# Minibinder variants against a Bacillales DNA primase

Target, DNA primase from Bacillales: MLVRFGTKKHIIAYDTDALSKEDSVDGKNQQVFDHVIDFAKQSKAAGIPTYLWTWNANDGKGLDDLLKNRKLPIEVNLLTKQRRAVTLENINQVW

Starting binder: EDEDEDEDEAAPAALAQLLLFLSLLLRSPTGPAGPAPALLSRIRSKIKGEASATIDVSDDGRASLVFNFRFPNGRRMAVAQEFDRRRVE

All structures and outcomes here were computed, so they reflect predicted interfaces rather than measured affinities.

## 1. L26→E/E82→F

Binder L26, in the first helix, lay against target H10. Binder E82, in the third strand, paired its backbone with target K8 and contacted target K9 and V94. Given L26→E/E82→F, the variant was expected to bind less well than the starting design, which remained the incumbent. No reliable pose emerged. Burying a charge at 26 or placing an aromatic ring beside lysines could have been responsible.

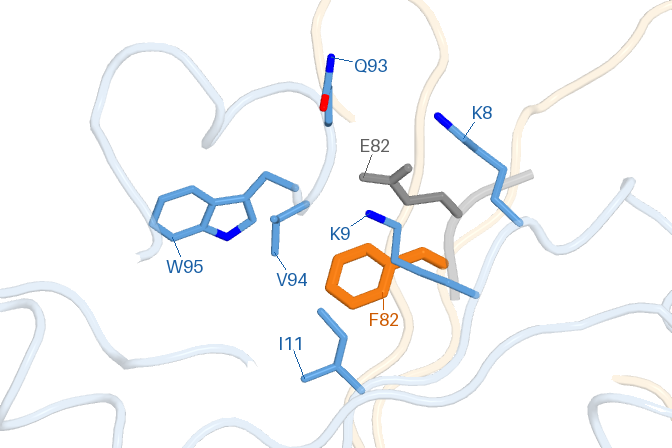
E82→F near target K8, K9 and V94, with the old side chain gray, the new one orange and target residues blue. These views use one predicted model apiece and draw its polar contacts as dashes; a bond that most other predictions lack is treated as absent in the text.

## 2. D8→Q/S23→Y/E82→Q

On the binder's first helix, D8 contacted target K28, while S23 touched target F39 and hydrogen-bonded to target Q42. Binder E82 adjoined target K9. These mutations likely made binding neither tighter nor looser, and were dropped. Binder Q8 had no stable partner, Y23 traded the hydrogen bond for contact with target S43, and Q82 hydrogen-bonded to target K9. A charge at 82 seemed dispensable.

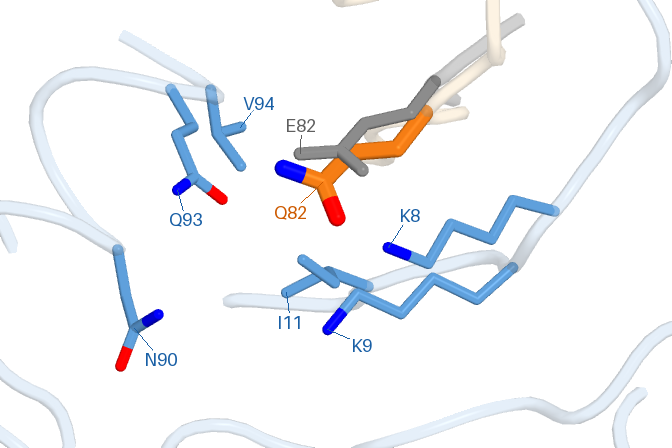
E82→Q near target K8, K9 and V94.

## 3. P29→E/N68→R

Binder loop residue P29 grazed target F5, and second-strand N68 had no consistent contact. The predicted result was improved binding, making this variant the incumbent. Binder E29 formed a salt bridge with target R4, while R68 brushed target W95. The charge pair was a plausible cause, although neither mutation was tested alone.

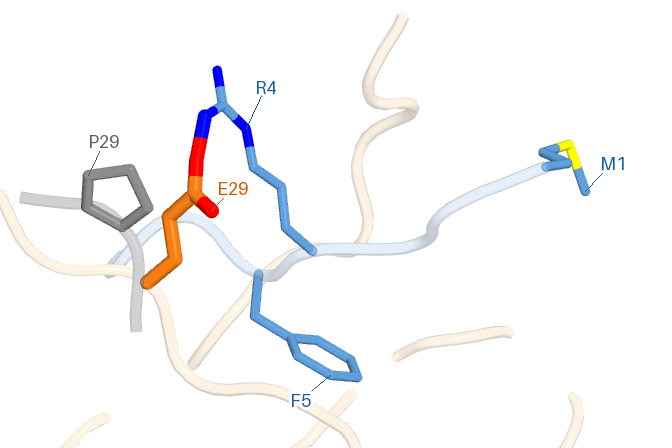
P29→E near target R4 and F5.

## 4. R86→L

Binder R86, in the third strand, paired its backbone with target R4, bringing like charges together. With R86→L, the modelled complex seemed just as tightly bound, and the incumbent stayed. Binder L86 kept the pairing and rested against target R4, F5 and G6. The backbone probably mattered more here than the side chain.

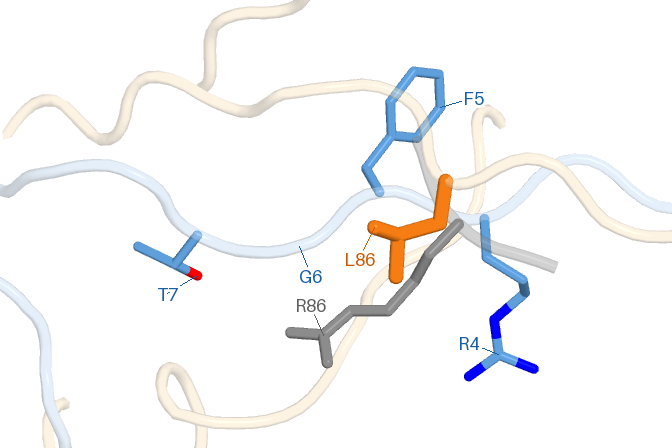
R86→L near target R4, F5 and G6.

## 5. E9→D/V88→A

Binder helix residue E9 formed a salt bridge with target K28, and tail residue V88 skimmed target L2 and V3. When both were shortened, predicted binding held steady, so neither mutation was kept. Binder D9 preserved the bridge and A88 still grazed target L2, suggesting that little had been lost.

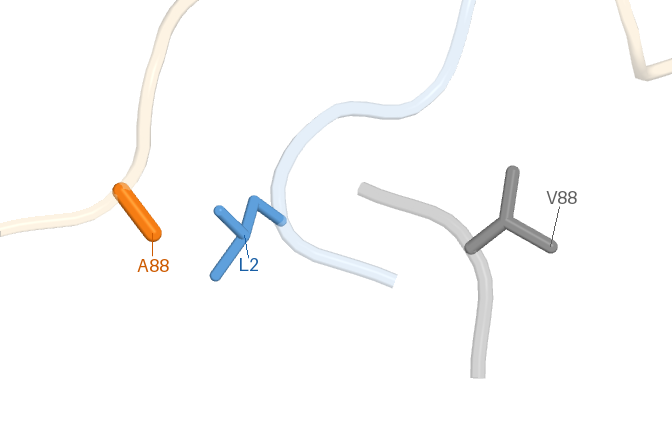
V88→A near target L2, with the old binder superposed on the new pose.

## 6. S23→R/A63→Q/F69→L

Binder S23 contacted target F39. In the binder's second strand, A63 met target F5 and F69 had no regular partner. This variant was expected to surpass the incumbent in binding, and replaced it. Binder R23 and L69 made no lasting contacts, and Q63 only brushed target F5. The benefit may have been indirect: binder L15, L18 and L22 gained contacts with target Q31, V32 and H35, respectively.

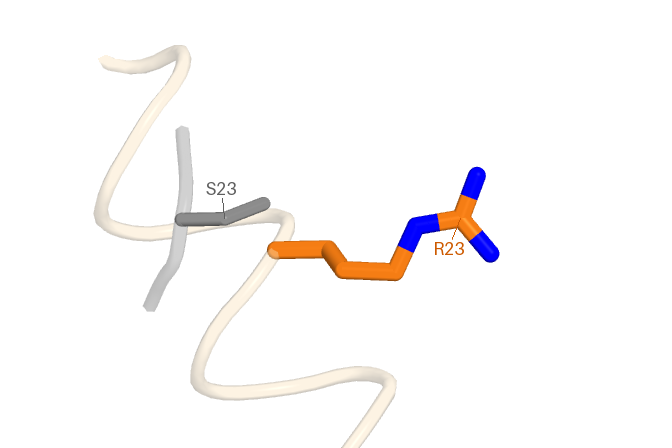
S23→R, with the old binder superposed on the new pose and no target residue near enough to draw.

## 7. L15→A

Binder L15, in the first helix, sat against target Q31, V32 and H35. L15→A likely left the binder neither tighter nor looser, and leucine was retained. Binder A15 touched only target Q31, and a few contacts elsewhere disappeared. The contacts did not explain why these losses were tolerated.

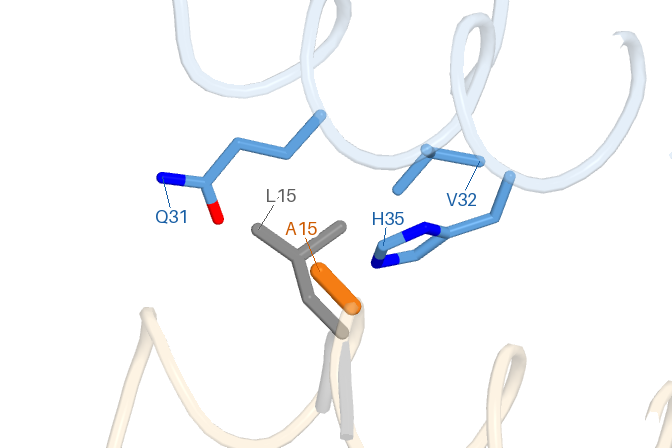
L15→A near target Q31, V32 and H35.

## 8. P12→G/L39→T

Neither binder P12, in the first helix, nor L39, in the second, consistently touched the target. The computed outcome was improved binding, and both mutations were carried forward. Binder G12 grazed target H35, while T39 remained without a partner. The pose shifted, moving binder L15 from target Q31 and V32 toward target V36 and F39, and bringing binder L19 onto target F39. Removing the rigid proline may have let the helix reseat, but this was not isolated.

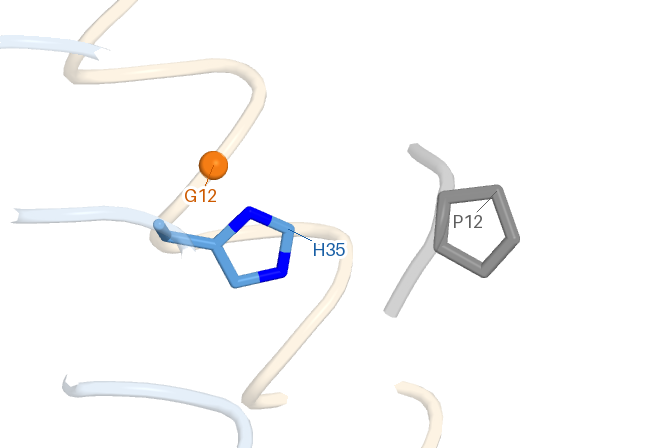
P12→G near target H35, with the old binder superposed on the new pose.

## 9. L15→R/L19→H/E29→G

Binder L15 now contacted target I12, H35, V36 and F39. Binder L19 met target F39 and Q42, and binder E29 paired with target R4. With these mutations, the modelled complex seemed far more loosely bound, and the incumbent stood. The pose moved: binder R15 hydrogen-bonded to target Q31, H19 lay against target H35, and G29 lost the salt bridge. Polar side chains probably suited the hydrophobic patch poorly, though the lost bridge could also have contributed.

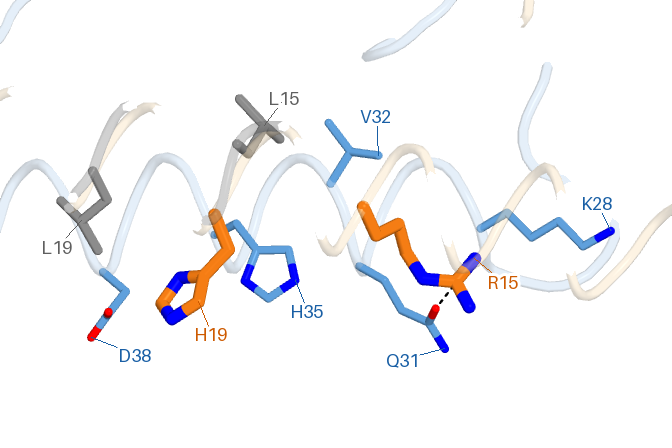
L15→R/L19→H near target Q31, V32 and H35, with the old binder superposed on the new pose.

## 10. A11→V

Binder A11, in the first helix, had no persistent target contact. When valine was tried, predicted binding rose, and the variant became the incumbent. Binder V11 and E7 both reached target V32, and binder D8 gained a hydrogen bond to target H35. The larger nonpolar side chain likely filled a gap and steadied this end of the helix.

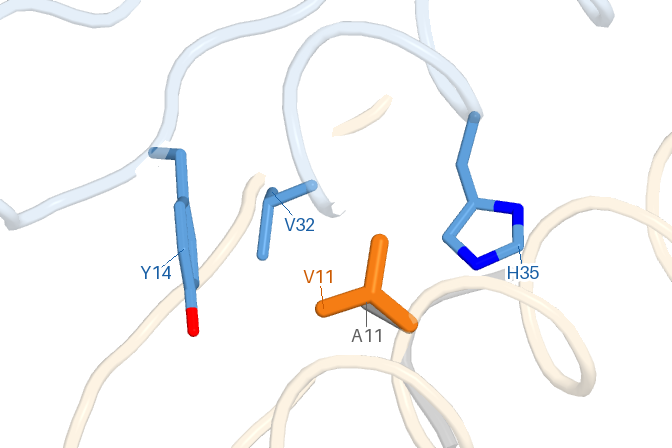
A11→V near target Y14, V32 and H35.

## 11. G12→S/E82→D/R87→I

Binder G12 skimmed target H35, E82 paired with the backbone of target K8 and K9, and third-strand R87 had no stable partner. The variant was expected to fall far short of the incumbent in binding, and was discarded. Binder S12 hydrogen-bonded to target H35, D82 kept its pairing, and I87 brushed target M1 and L2. However, the pose shifted and binder E7 lost its contacts with target Y14 and V32, which may have outweighed the new bonds.

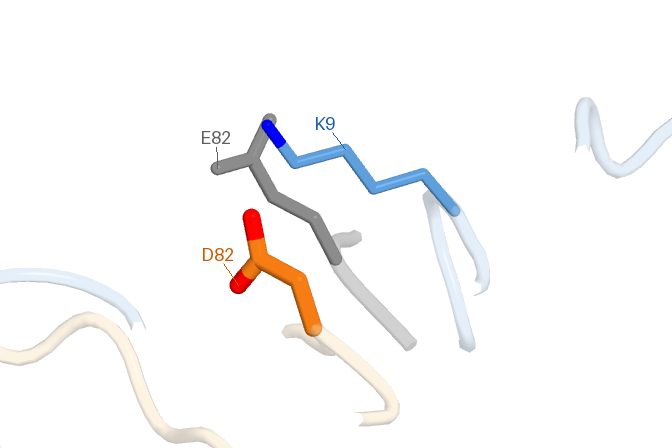
E82→D near target K9.

## 12. L22→T/N73→G

Binder helix residue L22 rested on target H10 and I48, and loop residue N73 lightly touched target Y14. L22→T/N73→G likely made a looser binder, leaving the incumbent in place. Binder T22 hydrogen-bonded to target H10 but no longer reached target I48, and G73 lost its contact. Binder R68 also lost hydrogen bonds to the backbone of target Q93 and V94. Reduced nonpolar packing or a more flexible loop could explain the decline.

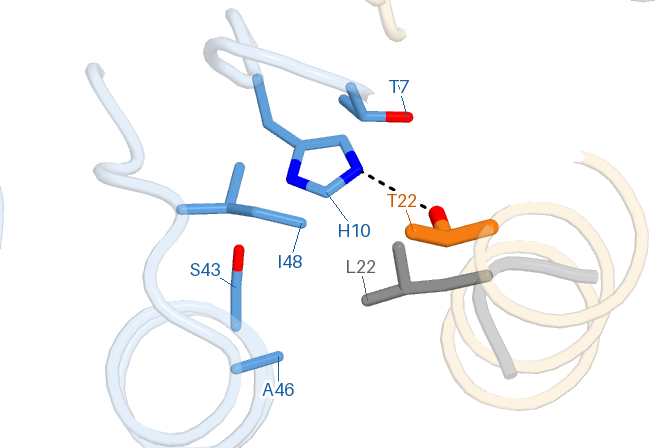
L22→T near target H10 and I48.

## 13. D84→Q

Binder D84, in the third strand, paired its backbone with target G6. The prediction for D84→Q was poorer binding, so aspartate was kept. The pairing survived, but binder R68 lost its bond to target Q93 and binder A78 left target V94. The acid may have complemented nearby target K8, although no salt bridge had been seen.

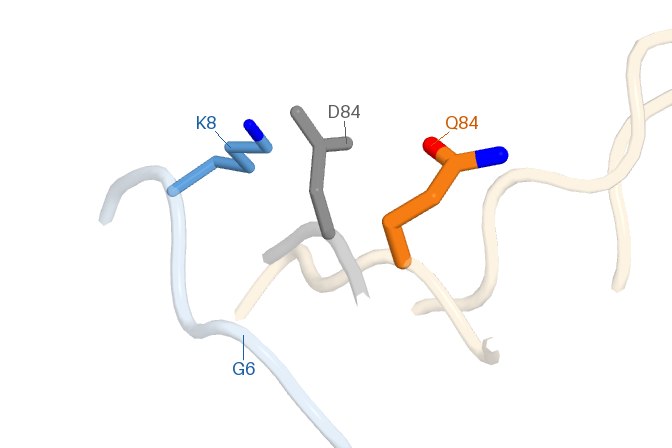
D84→Q near target G6 and K8.

## 14. A13→I/A80→R/D84→E

Binder helix residue A13 had no regular partner. Third-strand A80 paired with the backbone of target I11 and touched target V94, while binder D84 paired with target G6. With all three enlarged, the modelled complex seemed much more loosely bound, and the variant was set aside. Binder I13 remained unengaged, E84 reached target K8, and R80 contacted target I11 and W95 and hydrogen-bonded to target Q93 and V94. Binder V66 and R68 lost contacts in that region, suggesting crowding by the new arginine.

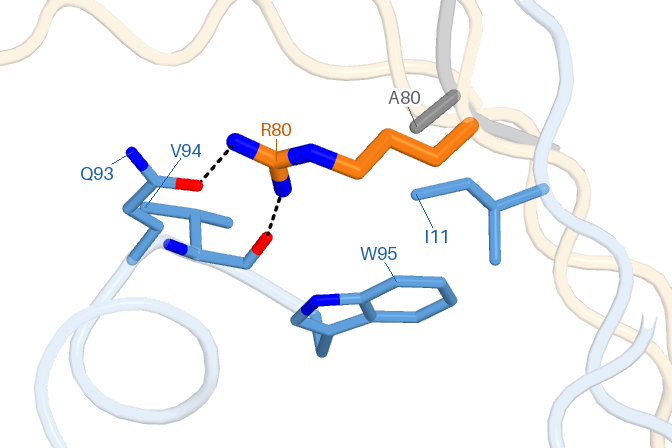
A80→R near target I11, Q93, V94 and W95.

## 15. L18→R/R75→Q/R85→E

Binder helix residue L18 grazed target F39. In the binder's third strand, R75 contacted target Y14 and hydrogen-bonded to target T16, and R85 lay on target V3 and F5. Predicted binding dropped sharply with these mutations, and none was kept. In a shifted pose, binder R18 met target Y14, Q75 moved to target D17 and A18, and E85 kept its neighbours. Disruption around target Y14, which also lost its hydrogen bond to binder E7, may have contributed.

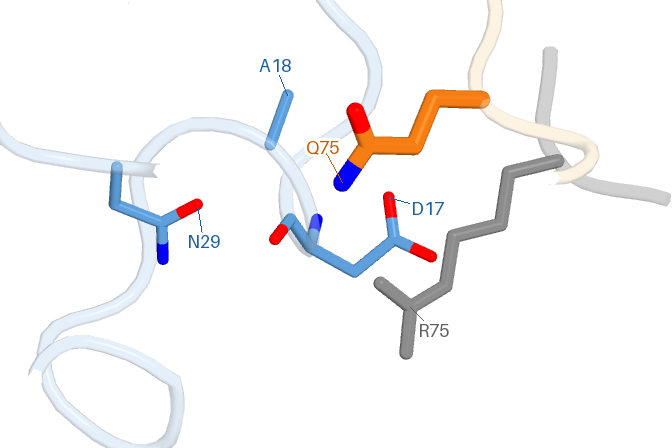
R75→Q near target D17 and A18, with the old binder superposed on the new pose.

## 16. D8→A/A80→R

Binder D8 touched target Q31 and hydrogen-bonded to target H35, while binder A80 adjoined target I11 and V94. Given D8→A/A80→R, binding was expected to fall below that of the incumbent, which was retained. Binder A8 kept only the backbone bond to target H35, along with its contact with target Q31. Binder R80 again bonded to target Q93 as binder R68 let go of it. Either change could have been costly.

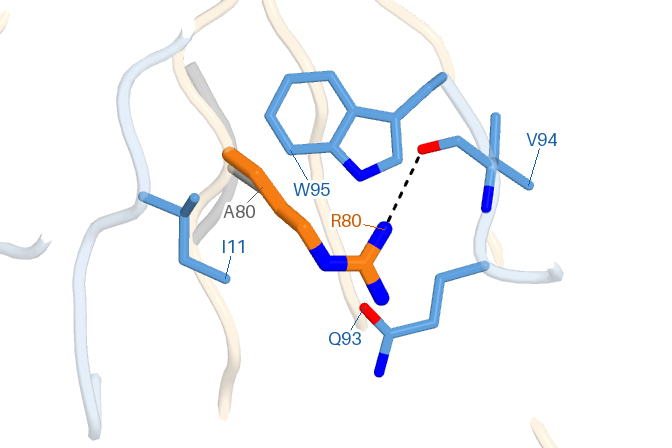
A80→R near target I11, Q93 and W95.

## 17. A80→R/D84→Q

Binder A80 and D84 paired with the backbone of target I11 and G6, respectively. Mutating both likely made a far looser binder, and the incumbent was unchanged. Both pairings persisted and binder R80 contacted target W95, but binder E7, L22 and R68 lost contacts. The decline exceeded that of D84→Q alone, implying an added penalty from arginine at 80.

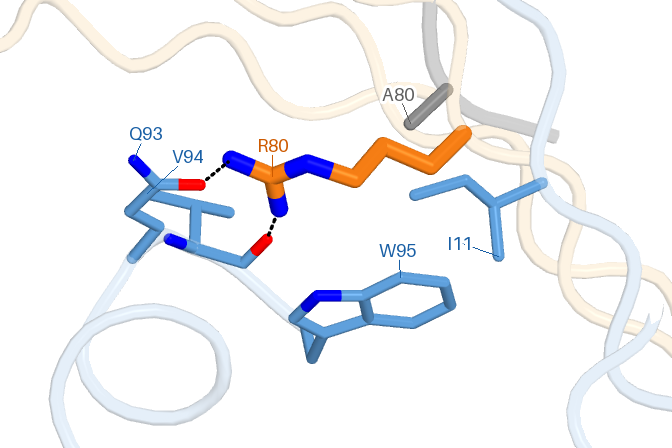
A80→R near target I11, V94 and W95.

## Best design and target preferences

Variant 10 was best overall, with a confidently modelled interface and far better predicted binding than the start. It carried A11→V/P12→G/S23→R/P29→E/L39→T/A63→Q/N68→R/F69→L.

Final binder: EDEDEDEDEAVGAALAQLLLFLRLLLRSETGPAGPAPATLSRIRSKIKGEASATIDVSDDGRQSLVFRLRFPNGRRMAVAQEFDRRRVE

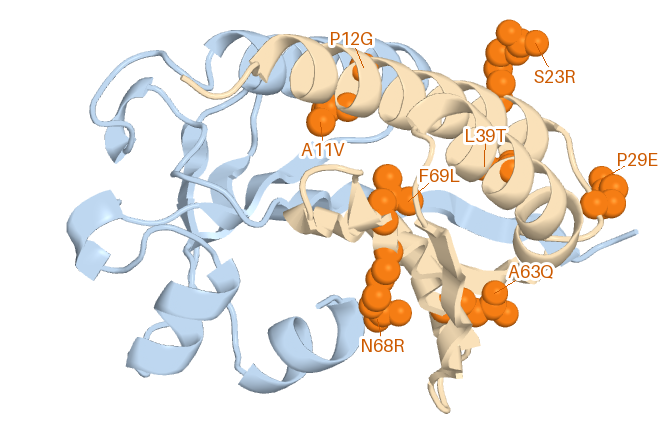
The final complex, with the target pale blue, the binder pale orange and side chains that differ from the start as orange spheres.

The predictions favored a binder strand, residues 76 to 86, pairing its backbone with the target from D15 to R4. Along it, binder M77, V79 and F83 supplied nonpolar contacts with target Y14, I12 and F5. Small alanine was preferred over arginine at binder position 80, and aspartate over glutamine at 84, whereas 82 tolerated glutamine and 86 leucine.

The binder's first helix appeared to need nonpolar side chains: V11 against target V32, L15 and L19 around target F39, and L22 against target H10 and I48. Only valine's benefit was isolated, and alanine at 15 was tolerated before the helix moved. Polar support came from binder E7, D8, R68 and R75, bonding to target Y14, H35, the Q93–V94 backbone and T16, respectively. The salt bridge from binder E29 was not among the final model's main contacts.

The predictions argued against polar replacements on the helix's nonpolar face, arginine at binder position 80, and new hydrogen bonds gained at the expense of existing packing.